# Side chains at work: a minibinder for a plasmid killer protein

The starting design is a helical, 76-residue minibinder that rests two helices against its target, a plasmid maintenance system killer protein from Micrococcaceae.

Target sequence: MDVSFSSSKLEKVLTSDRELKKKYQMQWVPKIKMRLKELEIAETLEELRHGPGHWHPLTGNLAPMWAGEISGNFRMLVTPGPGGDAAEVTAVTVEDIDDYH

Starting binder: DLLKEFLKLMKDKTARKFFERIVEKSEELALEFVDYLLEQNQQQQNNQQQQEQYKIYKAFKEELESSGFYEYYFAQ

Structure prediction before any mutation:
């Protein structure tokens, strides 16, 4: 899919191996890279449901974002691009990586 | 061809097409995907068909981890 970032600061951190390793624990770095690669390779948001990332839509105040698994309670958060149903969505914006529990 | 046999066992066509793109592009993600499928296979009812699928998934994982698999398919 088309992958964008909510800020240039976030983009710099998540697209630089050096910056990624500075901000996150060593065991999370490979998982973060895999979640980003999964987003790039997937053709639609719905396709993520069929892959290994445990991607799912969020509810409440966090809707309509989706979360993918990093480690334990840490999730990668994305906002769907335009398209209506998840099968029609071909773009996402990476919003954050954070602990939601 | 163990890859083709593995792919034919994936009943979910969307998952199969996604894996076909993944295995070409990322070894780490492909391995994570195979582990995910093994976990799902173990959570289903245990029968002869599920046991045979598990064996094929395990065999493919070992081939995917083997020296030379990615060099043969993805070396330039």
């Amino acid at each position: 899919m088309d992958v964008s970032f909510s800020s240039s600061k976030l983009e710099k951190v998540l697209t630089s191996d050096r910056e990624l390793k500075k901000k996150y624990q060593m065991q999370w770095v490979p998982k973060i890279k895999m979640r980003l690669k999964e987003l790039e390779i997937a053709e639609t948001l719905e396709e993520l449901r069929h892959g290994p990332g445990h991607w799912h839509p969020l509810t409440g105040n966090l809707a309509p974002m989706w979360a993918g698994e990093i480690s334990g309670n840490f999730r990668m958060l994305v906002t769907p691009g335009p398209g209506g149903d998840a099968a029609e969505v071909t773009a996402v914006t990476v919003e954050d990586i954070d602990d939601y529990h | 061809d163990l890859l083709k046999e593995f792919l034919k066992l994936m009943k979910d066509k969307t998952a199969r097409k996604f894996f076909e793109r993944i295995v070409e592009k990322s070894e780490e993600l492909a391995l994570e995907f195979v582990d995910y499928l093994l976990e799902q296979n173990q959570q289903q009812q245990n029968n002869q068909q599920q046991q045979e699928q598990y064996k094929i998934y395990k065999a493919f994982k070992e081939e995917l981890e083997s020296s030379g698999f990615y060099e043969y398919y993805f070396a330039q």

The binder's helix 2 lies along the target's Ile41, Glu47 and His50, while helix 3 runs from the target's Lys31 and Arg35 to its loop at Gly51 and Pro52.

Every structure and outcome here is computed, with nothing measured. Each step makes several swaps in the template, the best design so far, which stays unchanged unless noted. Swapped residues are always the binder's, and the partners they touch are the target's.

## 1. Positions 14, 47 and 53

Q: Thr14 rests on the target's Glu47 and His50; the binder's Asn47 and Gln53 make no lasting contact. Do p.Thr14Ile, p.Asn47Ser and p.Gln53Arg reduce predicted affinity?

A: No, it increases, and all three enter the template. Ile14 keeps the same partners, perhaps covering them better with its greasier side chain. Ser47 and Arg53 stay off the interface, but may share the credit.

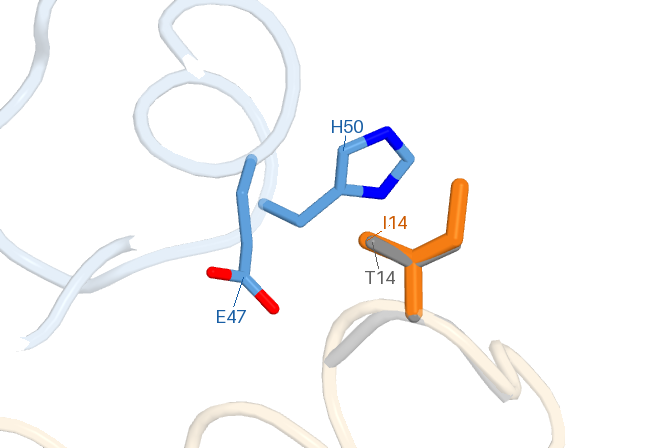
Here p.Thr14Ile (old side chain gray, new orange) sits by the target's Glu47 and His50 (blue). Dashes in these pictures mark polar contacts in a single prediction; the text counts only contacts that most of the models share.

## 2. Positions 18, 21, 26 and 32

Q: Phe18 nestles among Glu38, Ile41, Ala42, Glu47 and Gly51, and Ser26 grazes Lys37. Arg21 forms salt bridges with Glu43 and Glu47, as Glu32 does with Lys31 and Arg35. Would p.Phe18Tyr, p.Arg21Leu, p.Ser26Thr and p.Glu32Ile give a firmer predicted hold?

A: No, a far looser one, with no reliable placement on the target. Replacing both charged residues with hydrocarbons probably costs their salt bridges.

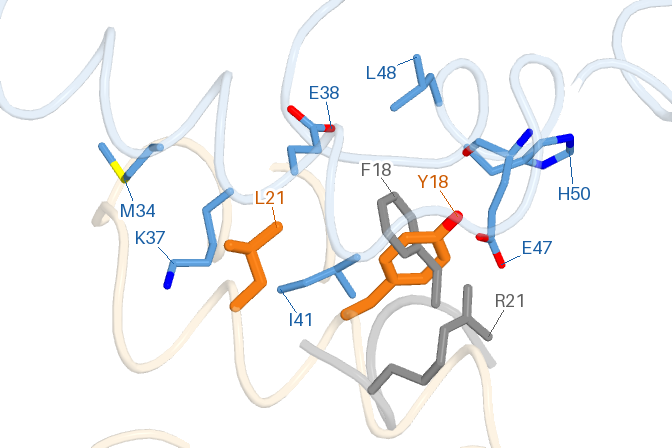
Swaps p.Phe18Tyr and p.Arg21Leu, overlaid on the template's pose near Ile41 and Glu47.

## 3. Positions 21, 29, 32 and 33

Q: Arg21 and Glu32 supply salt bridges, Leu29 leans on Lys37 and Glu38, and Phe33 covers Gly51 and Pro52. Is modelled binding impaired by p.Arg21Gln, p.Leu29Tyr, p.Glu32Tyr and p.Phe33Gln?

A: Yes, severely, and the binder's position becomes uncertain. Both charges vanish again, and glutamine is likely a poor substitute for a ring against proline.

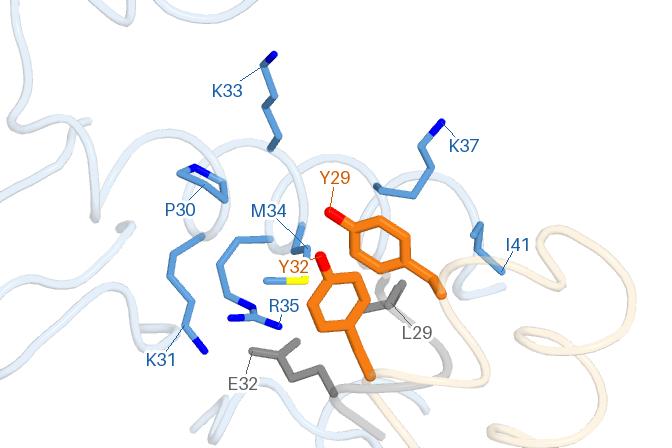
Swaps p.Leu29Tyr and p.Glu32Tyr, overlaid on the template's pose near Met34 and Arg35.

## 4. Positions 29, 32 and 36

Q: Leu29 touches Lys37 and Glu38, Glu32 pairs with Lys31 and Arg35, and Tyr36 meets Gly51, Pro52 and His54. Do p.Leu29Gly, p.Glu32Leu and p.Tyr36Phe reduce predicted affinity?

A: Yes, sharply. Gly29 only brushes Met34, Leu32 retains Met34 and Pro52 without the salt bridges, and Phe36 trades His54 for His50. Glycine may also loosen the helix.

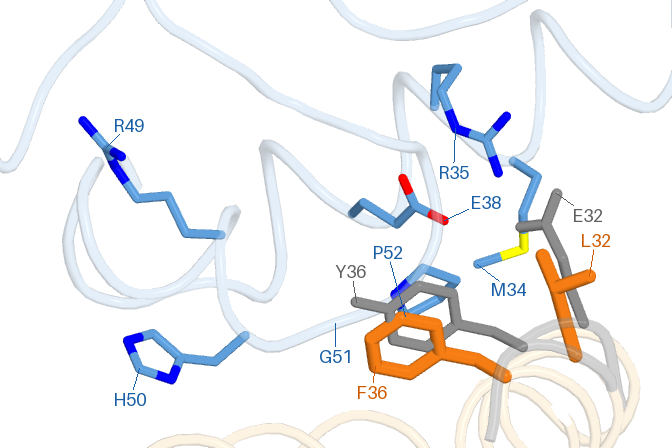
Swaps p.Glu32Leu and p.Tyr36Phe beside Met34, Arg35 and Pro52.

## 5. Positions 12, 15, 18 and 25

Q: Asp12 hydrogen-bonds to His50, which Ala15 grazes, while Phe18 and Lys25 both contact Ile41. Would p.Asp12Tyr, p.Ala15Tyr, p.Phe18Ala and p.Lys25Val tighten the modelled grip?

A: No, it slackens greatly, and no convincing pose emerges. Alanine probably leaves a hollow where the ring was, while two tyrosines may crowd His50.

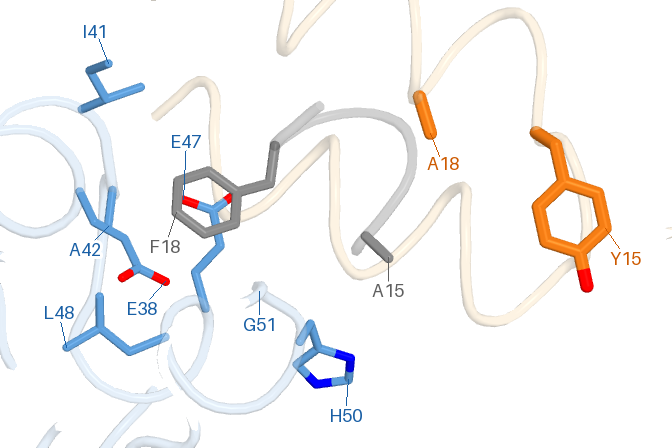
Swaps p.Phe18Ala and p.Ala15Tyr, overlaid on the template's pose near Ile41 and His50.

## 6. Positions 14, 18, 33 and 74

Q: Ile14 and Phe18 share Glu47, Phe33 covers Gly51 and Pro52, and Phe74 has no regular partner. Is predicted binding impaired by p.Ile14Thr, p.Phe18Tyr, p.Phe33Tyr and p.Phe74Tyr?

A: Yes, impaired. Tyr33 gains a hydrogen bond to His50's backbone, and the binder's Glu28 a salt bridge to Lys37. However, Tyr18 loses Glu38, Asp12 its hydrogen bond, and Ile22 its contact with Ile41. The added hydroxyls may shift the fit.

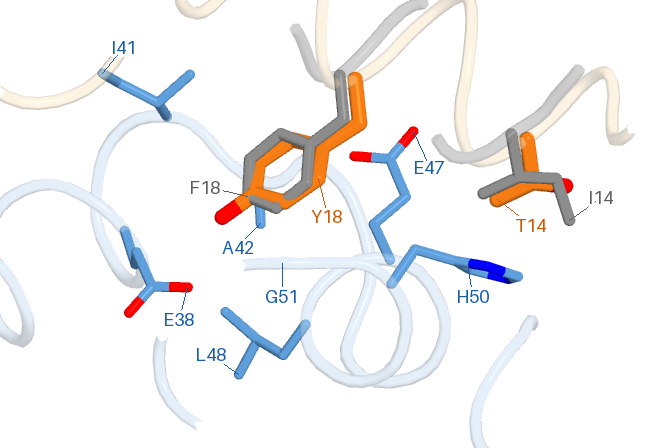
Swaps p.Phe18Tyr and p.Ile14Thr beside Ile41, Glu47 and His50.

## 7. Positions 18, 25, 29 and 32

Q: Phe18 and Lys25 touch Ile41, Leu29 meets Lys37, and Glu32 reaches Lys31 and Arg35. Do p.Phe18Val, p.Lys25Arg, p.Leu29Ser and p.Glu32Asp lower computed affinity?

A: Yes, steeply, leaving no dependable arrangement. Three side chains shrink, so lost packing and reach are plausible causes.

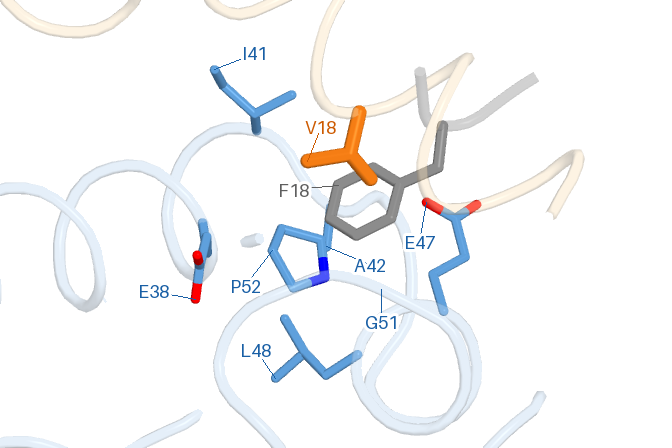
Swap p.Phe18Val near Glu38, Ile41 and Ala42.

## 8. Positions 12, 15, 26 and 29

Q: Asp12 and Ala15 sit by His50, and Ser26 and Leu29 by Lys37. Would p.Asp12Ser, p.Ala15Asn, p.Ser26Glu and p.Leu29Ala make the predicted hold firmer?

A: No, much weaker, with the docking unresolved. Phe18 and both salt-bridging residues are unchanged, suggesting that they alone cannot secure the complex.

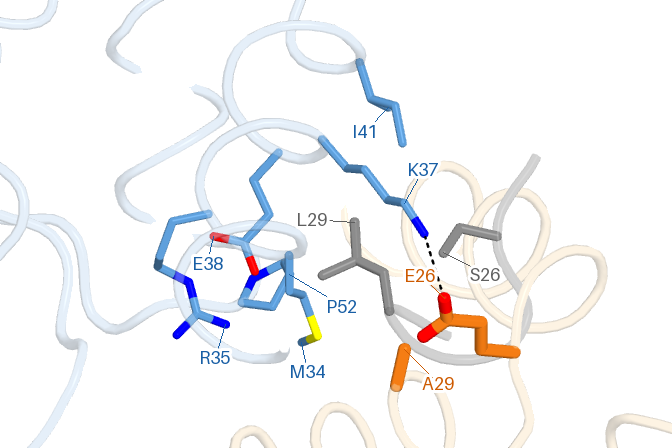
Swaps p.Leu29Ala and p.Ser26Glu near Lys37 and Glu38.

## 9. Positions 14, 18, 22 and 28

Q: Ile14 lies against His50, Phe18 and Ile22 against Ile41, and Glu28 skims Met34. Is modelled binding impaired by p.Ile14Lys, p.Phe18Gln, p.Ile22Trp and p.Glu28Gln?

A: Yes, heavily, and the binder finds no clear seat. Helix 2's hydrophobic face gains two polar residues and a bulky tryptophan, probably spoiling its fit.

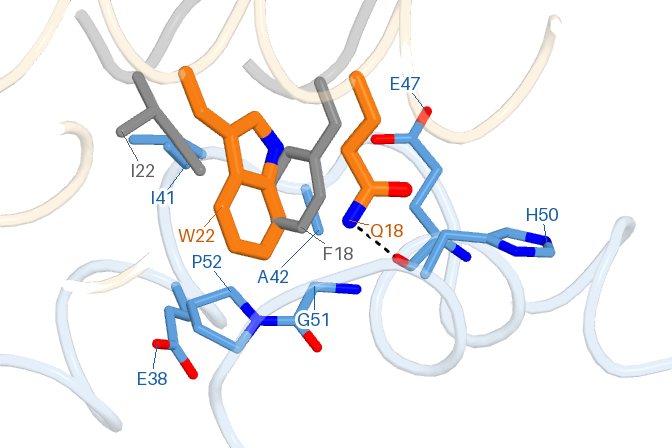
Swaps p.Phe18Gln and p.Ile22Trp near Ile41 and Glu47.

## 10. Positions 18, 28 and 29

Q: Phe18 and Leu29 both touch Glu38, with Glu28 just reaching Met34. Do p.Phe18Asn, p.Glu28Ile and p.Leu29Glu reduce predicted affinity?

A: Yes, greatly, and no pose is trustworthy. Asparagine cannot match the ring's surface, and Glu29 might repel the target's Glu38.

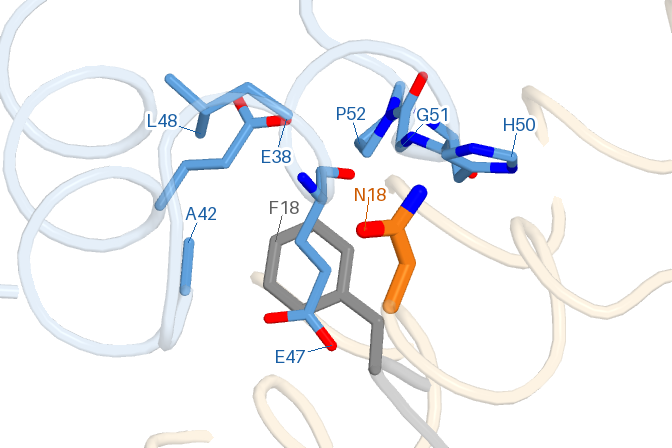
Swap p.Phe18Asn, overlaid on the template's pose near Glu38 and Glu47.

## 11. Positions 18, 28 and 29 again

Q: From those same contacts, would p.Phe18Gln, p.Glu28Val and p.Leu29Tyr be expected to grip more firmly?

A: No, far less firmly, again without a settled placement. The longer amide at 18 and the ring at 29 apparently cannot replace the original hydrocarbon packing.

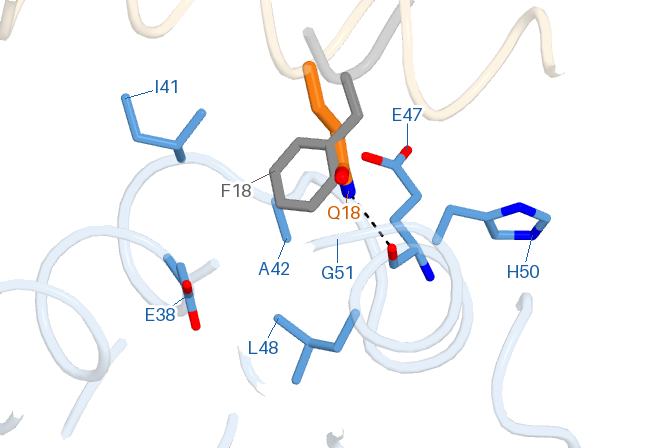
Swap p.Phe18Gln near Glu38, Ile41 and Glu47.

## 12. Positions 25, 28 and 33

Q: Lys25 touches Ile41, Glu28 brushes Met34, and Phe33 spans Gly51 and Pro52. Is predicted binding impaired by p.Lys25Arg, p.Glu28Asp and p.Phe33Met?

A: Yes, markedly. Arg25 keeps Ile41, and Asp28 packs against Met34 and gains a salt bridge to Lys37. But Met33 touches only Pro52, and Asp12 leaves His50. A flat ring may support this loop better than a flexible chain.

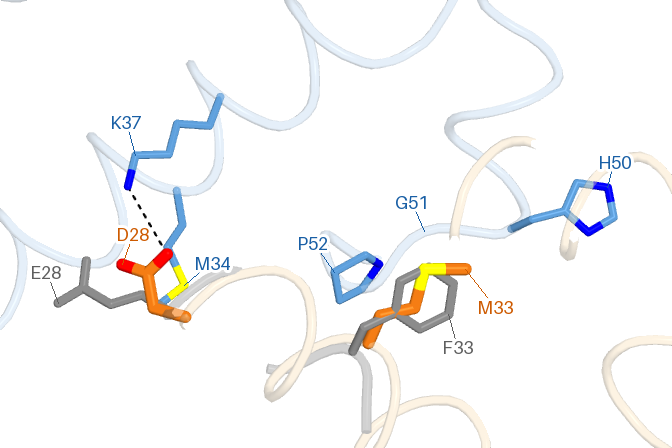
Swaps p.Phe33Met and p.Glu28Asp beside Met34, Lys37 and Pro52.

## 13. Positions 18, 21, 25 and 29

Q: Phe18, Arg21 and Lys25 surround Ile41, with Arg21 hydrogen-bonding to its backbone; Leu29 meets Lys37 and Glu38. Do p.Phe18Tyr, p.Arg21Ala, p.Lys25His and p.Leu29Val lower computed affinity?

A: Yes, drastically, and the pose is unclear. Tyr18 still docks in step 6, so suspicion falls on its companions, especially the loss of arginine.

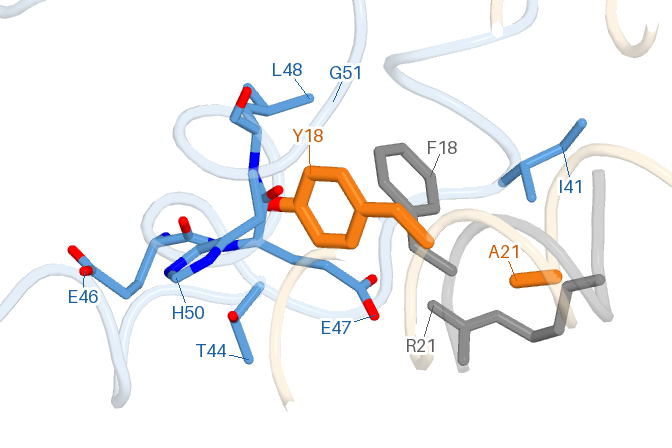
Swaps p.Phe18Tyr and p.Arg21Ala, overlaid on the template's pose near Ile41 and Glu47.

## 14. Positions 14, 21 and 32

Q: Ile14 and Arg21 contact Glu47, while Glu32 pairs with Lys31 and Arg35. Would p.Ile14Ala, p.Arg21Leu and p.Glu32Asp strengthen the modelled hold?

A: No, it weakens greatly, with no credible docking. Leucine has no charge and alanine little surface, while aspartate may be too short for glutamate's partners.

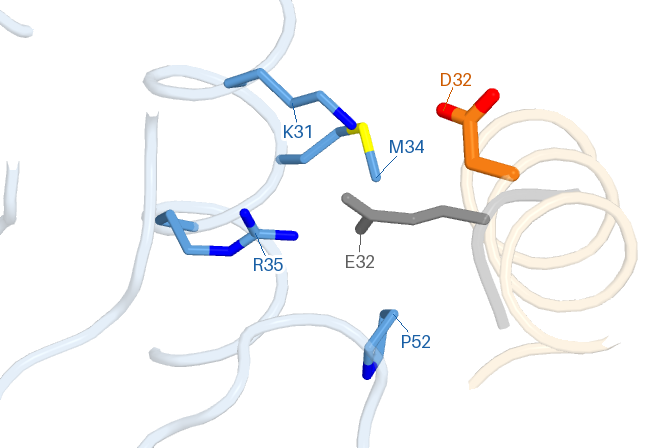
Swap p.Glu32Asp near Lys31 and Arg35.

## 15. Positions 1, 26, 27 and 56

Q: Ser26 grazes Lys37; Asp1, Glu27 and Ile56 have no consistent partners. Is predicted binding impaired by p.Asp1Ser, p.Ser26Asp, p.Glu27Arg and p.Ile56Val?

A: Not at all; it's enhanced, and all four join the template. Asp26 still only grazes Lys37 and the others stay clear, so their contacts don't explain the gain. Aspartate might steady the start of helix 3. Elsewhere, Ala15 now packs against His50, Phe18 adds Leu48, and Leu29 adds Met34.

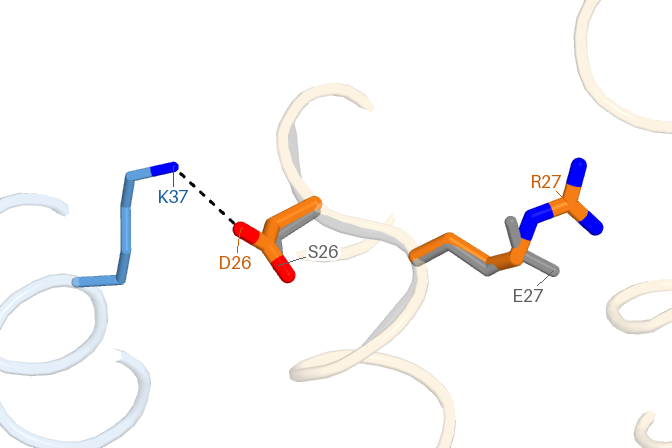
Swaps p.Ser26Asp and p.Glu27Arg with the target's Lys37.

## 16. Positions 22, 28 and 45

Q: Ile22 touches Ile41, Glu28 skims Met34, and Gln45 is off the interface. Do p.Ile22Val, p.Glu28Asp and p.Gln45Gly reduce predicted affinity?

A: No, it seems steady, and the template stands. Val22 and Asp28 keep the same contacts, suggesting that these positions tolerate trimming.

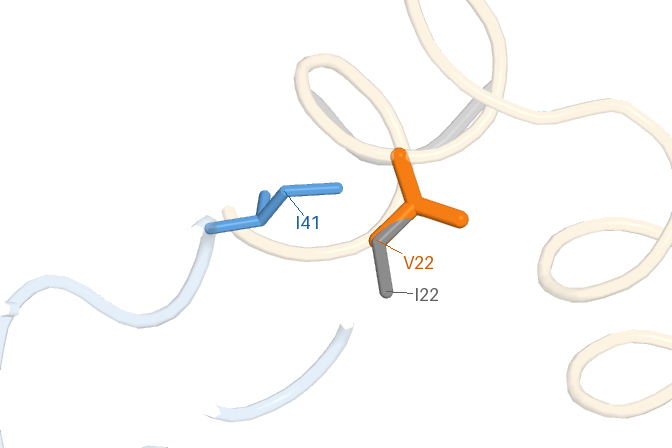
Swap p.Ile22Val beside Ile41.

## 17. Positions 15, 21, 33 and 36

Q: Ala15 meets His50, Arg21 engages Ile41, Glu43 and Glu47, and Phe33 and Tyr36 cover Gly51 and Pro52. Would p.Ala15Arg, p.Arg21Lys, p.Phe33His and p.Tyr36His give a firmer predicted hold?

A: No, a much looser one. Arg15 and His33 keep their partners, but Lys21 retains only Glu47, probably because it lacks arginine's forked tip. His36 hydrogen-bonds to Pro52's backbone yet loses Gly51 and His54, while Asp12 and Ile22 disengage.

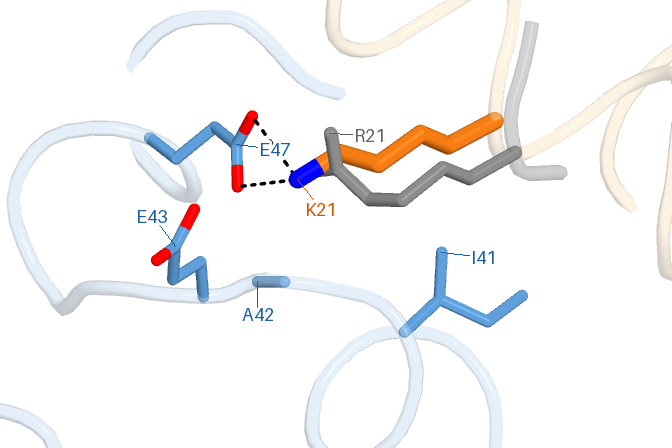
Swap p.Arg21Lys beside Ile41, Glu43 and Glu47.

## 18. Positions 15, 18, 21 and 26

Q: Ala15 touches His50, Phe18 and Arg21 share Ile41 and Glu47, and Asp26 brushes Lys37. Is modelled binding impaired by p.Ala15Ser, p.Phe18Tyr, p.Arg21Gln and p.Asp26Tyr?

A: Yes, severely, and the placement is unreliable. Neutral glutamine cannot form arginine's salt bridges, which likely contributes.

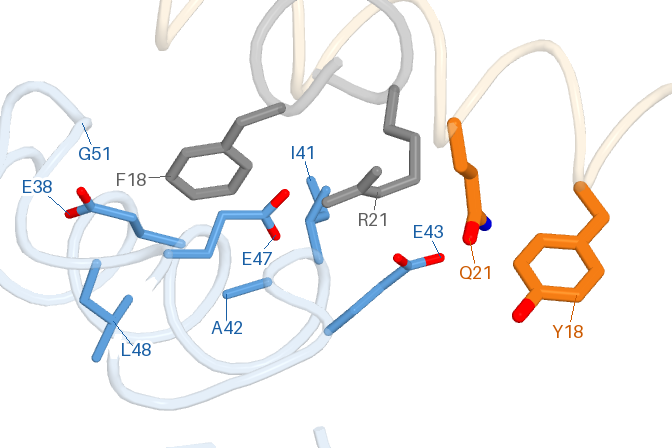
Swaps p.Phe18Tyr and p.Arg21Gln, overlaid on the template's pose near Glu43 and Glu47.

## 19. Positions 14, 20, 22 and 46

Q: Ile14 rests on Glu47 and His50, and Ile22 on Ile41; Glu20 and Asn46 lack stable partners. Do p.Ile14Thr, p.Glu20Leu, p.Ile22Leu and p.Asn46Gln reduce predicted affinity?

A: Yes, it decreases, though unchanged partners leave the cause open. As in steps 1 and 6, the design with isoleucine at 14 beats the one with threonine.

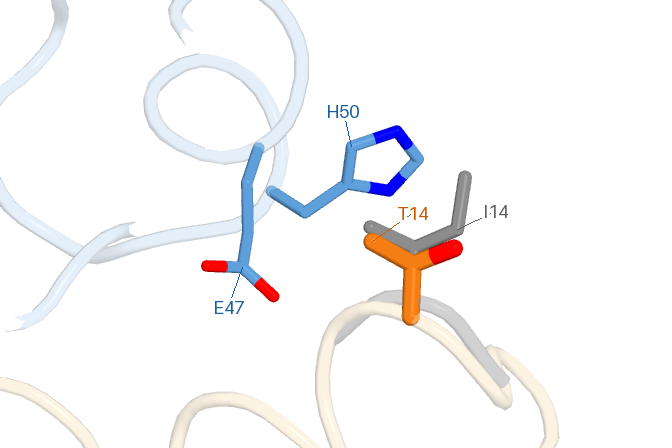
Swap p.Ile14Thr beside Glu47 and His50.

## What this target wants

The best design comes from step 15 and also carries step 1's swaps. Its modelled interface is confident, and its predicted binding is far better than the starting design's.

Final binder: SLLKEFLKLMKDKIARKFFERIVEKDRELALEFVDYLLEQNQQQQNSQQQQERYKVYKAFKEELESSGFYEYYFAQ

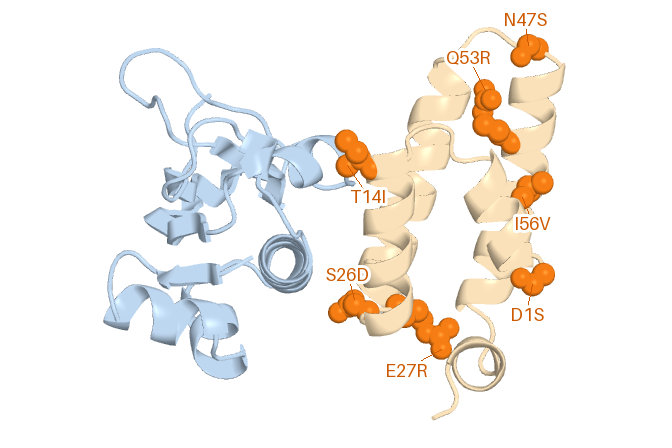
The final complex, with the target pale blue, the binder pale orange and side chains changed from the start as orange spheres.

Because swaps always come in groups, each position's role is an inference. The predictions favor a hydrophobic core on the binder: Phe18 among the target's Glu38, Ile41 and Ala42, Leu29 against its Met34 and Lys37, and the rings of Phe33 and Tyr36 over its Gly51 and Pro52. Long, charged side chains flank that core, with Arg21 facing the target's Glu43 and Glu47, and Glu32 facing its Lys31 and Arg35.

Around the target's His50, they favor hydrogen-bonding Asp12, hydrophobic Ile14 and small Ala15. The binder's Lys25 and an isoleucine or valine at 22 cover the target's Ile41.

The predictions disfavor shrinking the core residues or making them polar, neutralizing or shortening Arg21 and Glu32, and gaining a new polar bond at the expense of established contacts.